Side-chain replacements in an antibody Fv modelled against a Caulobacter protein

The target was a DUF2188 domain-containing protein from Caulobacter, with the sequence: MPAASRNDVSRTVSTFPAVSLLRIEPLNGGWVLFCDRNALAQIFRSGAEAERQARRQARVLASCGFVPRLAVVDRAGNLTRVRL

The starting Fv, numbered sequentially along each chain, was: VH: QVQLTESGPGLVAPSQSLSITCTVSGFSLMFSYIHWVRQPPGKGLEWLVVIRYADRKNYNSALKSRLSISKDNSKSQVFLKMNSLQTDDTAMYYCARELEDGYWGQGTTLTVSS VL: DIELTQSPATLSVTPGDSVSLSCRASQSVDFALHWYQQKSHESPRLLIKYAEESQSGIPSRFSGSGSGTDFTLSINSVETEDFGMYFCQQGQRVPLTFGGGTKLEIK

All structures and effects on binding described here came from computational prediction, not from laboratory measurement.

The first design combined VL Y50F and VL E52R, and its predicted affinity was lower than that of the starting sequence. VL Y50 had rested against target L21, while E52 had formed a salt bridge with target R69. Neither new side chain kept a steady contact, and the pose shifted. Reversing a charge opposite an arginine was a plausible cause, although the two replacements were not separated. Both were discarded.

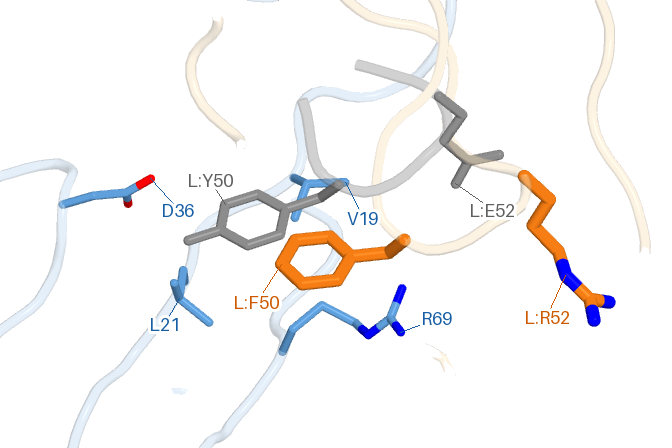
VL Y50F and E52R near target V19, L21, D36 and R69, with old side chains gray, new ones orange and target residues blue. The close-ups each come from a single predicted structure, whose polar contacts are dashed; some don't hold up in repeat predictions, and the text doesn't count them.

The replacement VL A32V improved predicted binding. The alanine had made no steady contact, whereas the larger valine just reached target L79. Elsewhere, VL E53 settled against target A18, and VL D30 lost its packing against target R81. So light a touch did not fully explain the gain, though valine may have filled a little space beside the leucine. This design became the parent sequence.

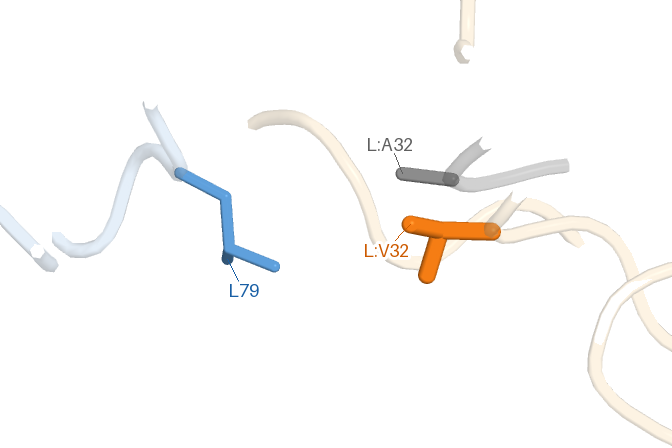
VL A32V beside target L79.

VH L99G and VH E100Y, made together in CDR-H3, gave a better predicted binder. L99 had no steady contact, and the glycine lightly approached target D36 and A39. Position 100 gave up a salt bridge with target R23, and the tyrosine instead lay against target D36 and R37, with a main-chain hydrogen bond to D36. In the shifted pose, VH F31 made a main-chain hydrogen bond with target A41, VH Y33 packed against that same alanine, and VH E98 met target R23. Glycine may have let the loop settle where tyrosine could pack, but the credit belonged to the pair. Both joined A32V in the parent sequence.

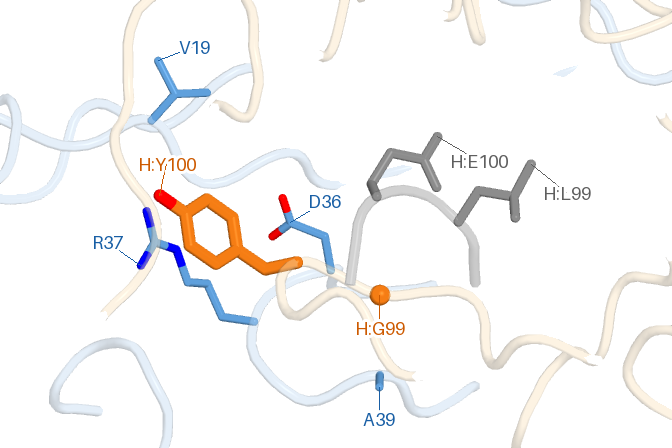
VH L99G and E100Y near target V19, D36, R37 and A39, with the old binder laid onto the new pose.

With VH Y33N, predicted affinity was far lower. The tyrosine had hydrogen-bonded to target E25 and packed against E25, F34 and A41. Asparagine preserved only the hydrogen bond, the pose moved, and VH F31 lost its main-chain link to target A41. A polar group alone evidently could not substitute for the ring, and the tyrosine was retained.

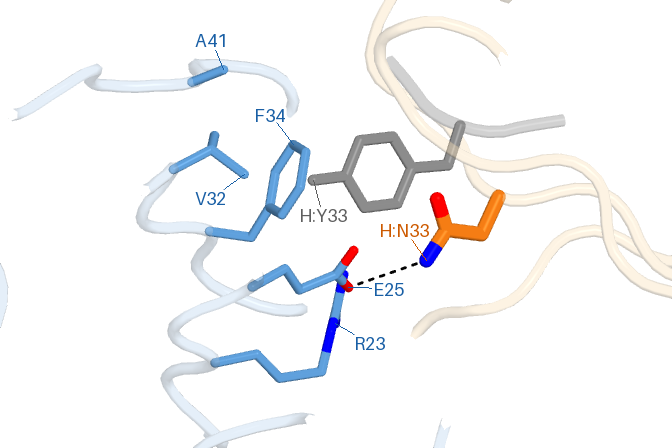
VH Y33N among target R23, E25, V32, F34 and A41.

The design carrying VL F31D and VL R93T ranked far lower than the parent sequence. VL F31 had lain against target L21, R69 and R81. Aspartate formed salt bridges with the arginines but lost the packing, while T93 only grazed target N78, where R93 had packed. The pose also shifted. Exposed salt bridges often repay little of the cost of removing water from their charges, and these may have been a poor exchange for an aromatic surface. The pair was dropped.

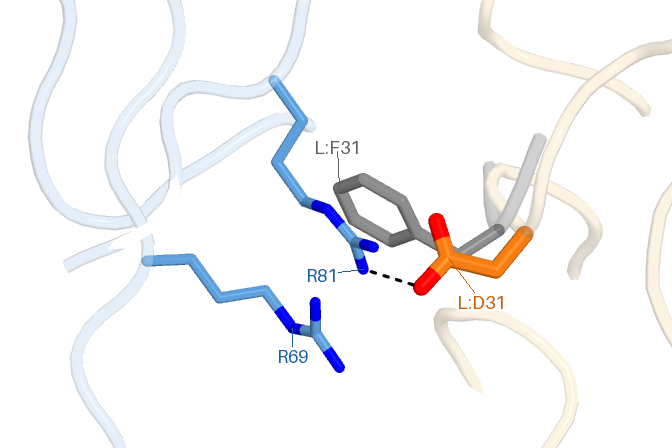
VL F31D facing target R69 and R81, with the old binder laid onto the new pose.

Predicted binding was essentially unchanged by VH R52K. Lysine maintained the salt bridge with target E25, suggesting that either long, positive side chain could serve here, although some packing by VH Y33 and VL F31 was lost. The parent sequence kept its arginine.

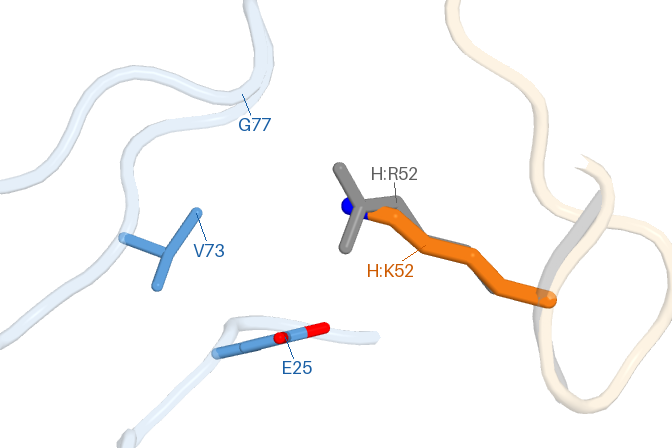
VH R52K with target E25, V73 and G77.

VL R93T on its own ranked about level with the parent sequence and was not adopted. Close packing against target N78 dwindled to a light touch, and VL F31 slipped off target L21, at no evident cost. This pointed to VL F31D as the main source of the large loss when the two were combined.

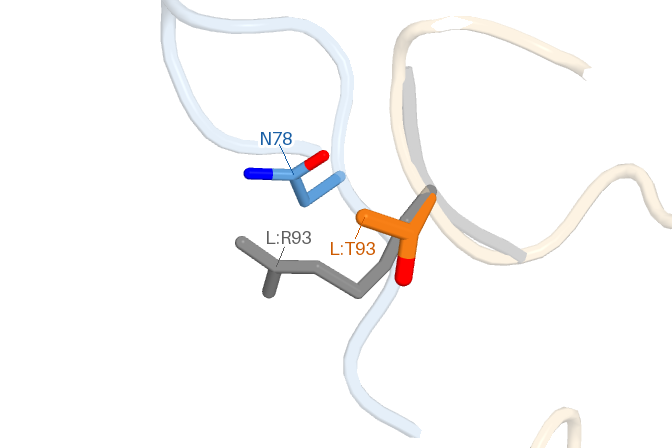
VL R93T beside target N78.

The replacement VL R93S likewise left predicted affinity about the same. Serine scarcely reached target N78, so neither the length nor the charge of arginine seemed important at this position. The parent sequence stood.

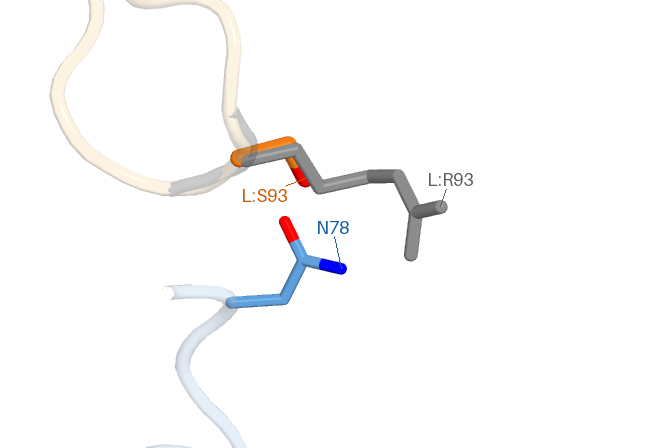
VL R93S beside target N78.

VH Y33A was predicted to destabilize the complex greatly. Alanine offered only a marginal contact with target E25, with no hydrogen bond and no packing against target F34 or A41. The pose shifted, and VH F31, Y53 and E98 all lost contacts, suggesting that the tyrosine also helped to seat its neighbours. It stayed in place.

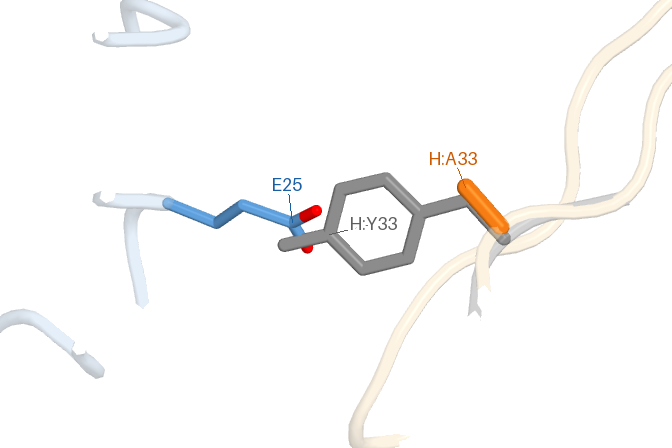
VH Y33A near target E25, with the old binder laid onto the new pose.

Combining VL F31L with VL G91P produced a poorer predicted binder, which was set aside. Leucine lost the ring's contact with target L21 and only brushed R69 and R81. Proline touched target L79 as lightly as glycine had, but the adjacent VL Q92 lost a hydrogen bond to the L79 main chain. Either the loss of a flat aromatic face or the stiffening of CDR-L3 could have been responsible.

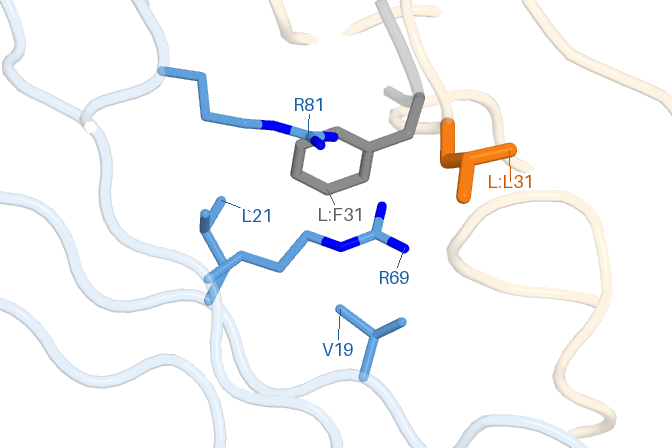
VL F31L near target V19, L21, R69 and R81.

VH Y53I made no appreciable difference to predicted binding. The tyrosine had packed against target L27 and I43, and isoleucine kept these partners while adding target V32 and A41. This nonpolar patch apparently accepted an aliphatic side chain as readily as an aromatic one, but the added contacts brought no gain, and Y53 remained.

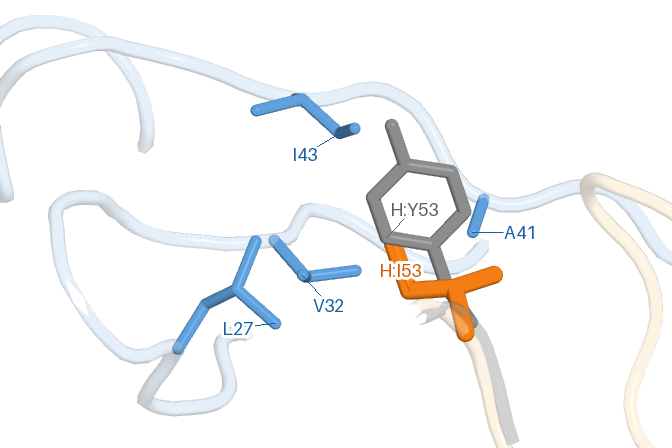
VH Y53I against target L27, V32, A41 and I43.

When VH R52H was paired with VL Q92K, predicted affinity was much lower. Histidine, shorter than arginine and mostly uncharged at neutral pH, lost the salt bridge and hardly reached target E25. VL K92 preserved the hydrogen bonds that glutamine had made to the main chain of target L79. The broken salt bridge was therefore the likelier cause, though the lysine's added charge could not be excluded. Neither replacement was kept.

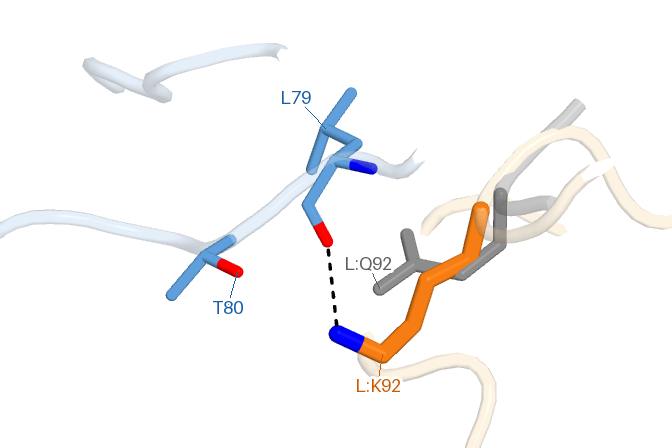
VL Q92K beside target L79 and T80.

The VH Y33D design ranked far lower than the parent sequence and was discarded. Aspartate gained a salt bridge with target R23, but placed a negative charge next to target E25 and gave up the tyrosine's hydrogen bond and packing. Repulsion probably compounded the loss of the ring.

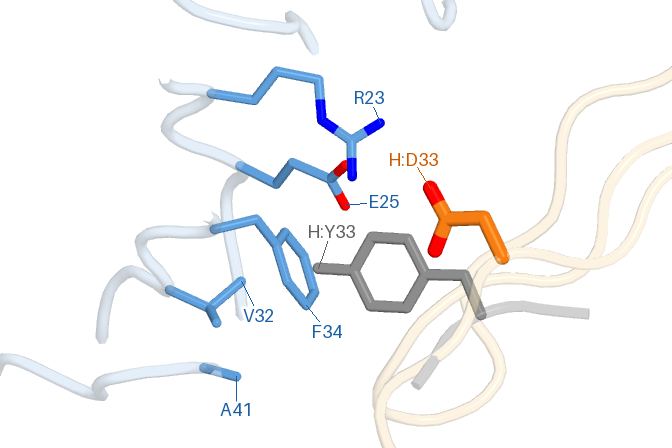
VH Y33D among target R23, E25, V32, F34 and A41.

Predicted binding was reduced by VH Y53G together with VH Y100E. Glycine abandoned the contacts with target L27 and I43. Glutamate kept the main-chain hydrogen bond to target D36 and the packing against R37, adding a salt bridge to R37, but no longer packed against D36. Emptying the nonpolar patch at position 53 was a plausible cause, although the effects were not separated. Both tyrosines were retained.

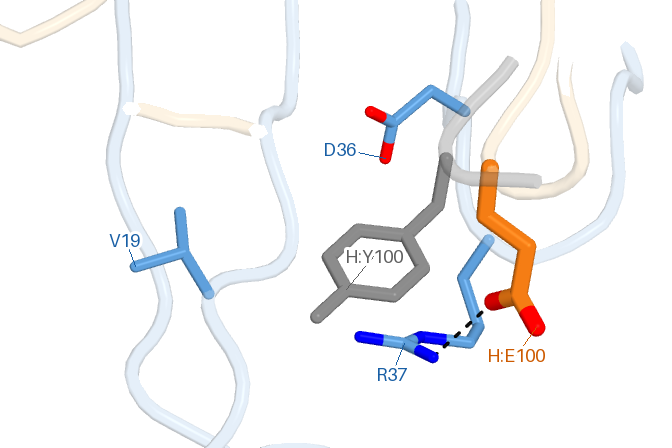
VH Y100E near target V19, D36 and R37.

VL V94T had about the same predicted affinity as the parent sequence. Valine had packed against target A76 and G77 and hydrogen-bonded through its main chain to target N78. The similarly shaped threonine traded the A76 packing for hydrogen bonds to the A76 main chain and to N78. These may simply have replaced bonds to water, and valine was kept.

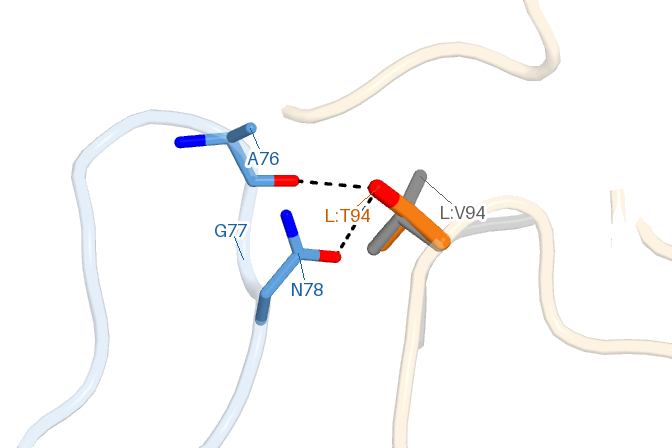
VL V94T with target A76, G77 and N78.

A design with VL Y50F and VL E53K also ranked about level and was not carried forward. Phenylalanine still packed against target V19, L21 and D36, but lacked the tyrosine's hydrogen bond to D36. Lysine kept the contact with target A18, lost the glutamate's contacts with V19 and salt bridge with R37, and hydrogen-bonded to target S14. A new salt bridge between VL K49 and target D36 may have offset these losses.

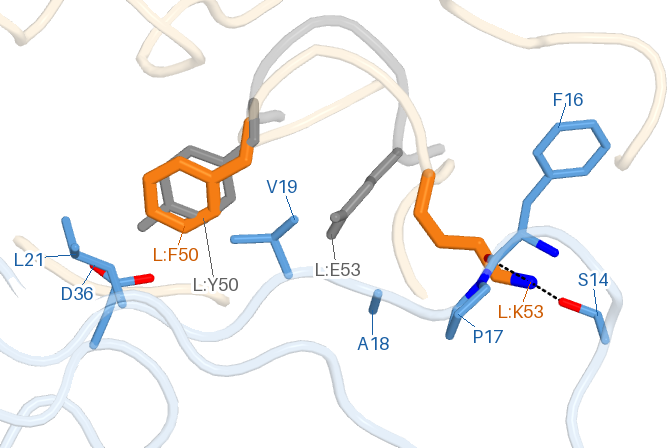
VL Y50F and E53K near target S14, A18, V19, L21 and D36.

VH Y33R gave a far poorer predicted binder, and the parent sequence stood. Arginine formed a salt bridge with target E25 but sat close to the like-charged target R23, which lost its salt bridge to VH E98. The ring's packing disappeared too. With opposite target charges side by side, a charge of either sign at position 33 appeared to meet repulsion.

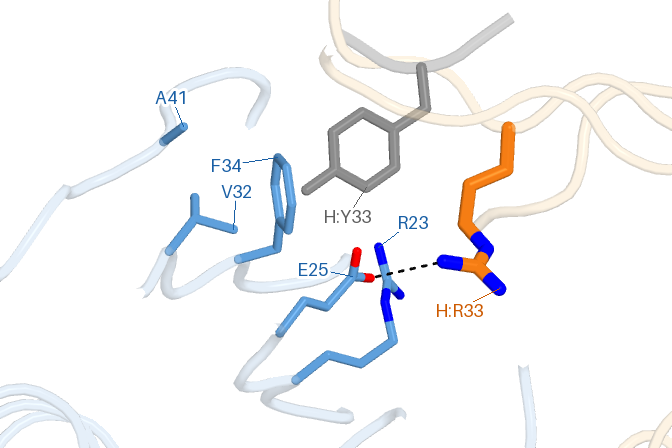
VH Y33R among target R23, E25, V32, F34 and A41.

The replacement VL Q92T left predicted binding essentially unchanged and was not adopted. Threonine lost the glutamine's additional hydrogen bond to target L79 but preserved the bond between the two main chains, which was probably the more important interaction.

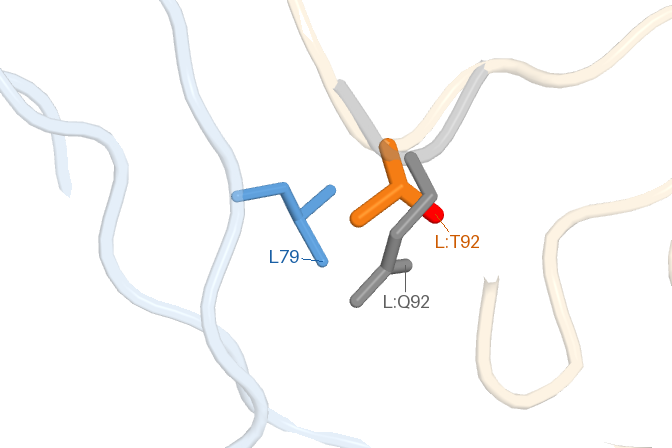
VL Q92T beside target L79.

The best design overall carried VL A32V, VH L99G and VH E100Y. It ranked far higher than the starting Fv and had a confidently predicted interface. Its sequence was: VH: QVQLTESGPGLVAPSQSLSITCTVSGFSLMFSYIHWVRQPPGKGLEWLVVIRYADRKNYNSALKSRLSISKDNSKSQVFLKMNSLQTDDTAMYYCAREGYDGYWGQGTTLTVSS VL: DIELTQSPATLSVTPGDSVSLSCRASQSVDFVLHWYQQKSHESPRLLIKYAEESQSGIPSRFSGSGSGTDFTLSINSVETEDFGMYFCQQGQRVPLTFGGGTKLEIK

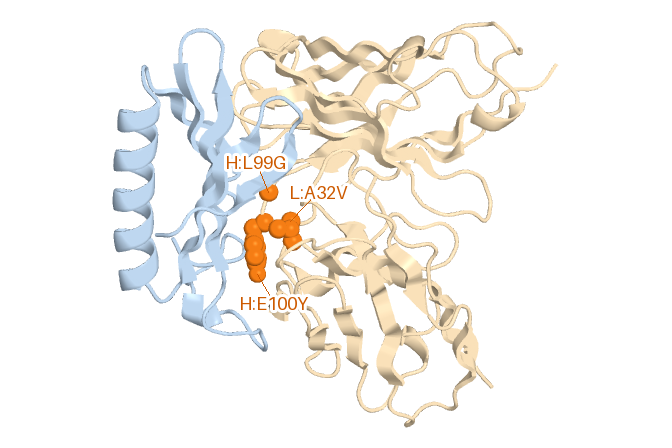
The whole final complex, with the target pale blue, the binder pale orange and side chains that differ from the start as orange spheres.

Taken together, the predictions favored tyrosine at VH 33, where it could hydrogen-bond to target E25 while covering F34 and A41. Every small, polar or charged alternative tried there ranked far lower. They also favored arginine or lysine at VH 52 to pair with target E25, and phenylalanine at VL 31 against target L21, R69 and R81. The target patch around L27 and I43 suited a sizeable hydrophobic residue at VH 53, either tyrosine or isoleucine. The predicted gains came from valine at VL 32, beside target L79, and from the glycine and tyrosine pair at VH 99 and 100, which brought CDR-H3 against target D36 and R37.

Along target N78 and L79, main-chain hydrogen bonds from VL 92 and 94 persisted through side-chain changes, and VL 93 tolerated small polar residues. The predictions argued against exchanging the packed rings at VH 33 and VL 31 for salt bridges. Less firmly, since these replacements were made only in pairs, they disfavored histidine at VH 52, glycine at VH 53, arginine at VL 52, and leucine at VL 31 or proline at VL 91. Above all, they favored aromatic packing beside the target's charged residues, with polar contacts supporting it.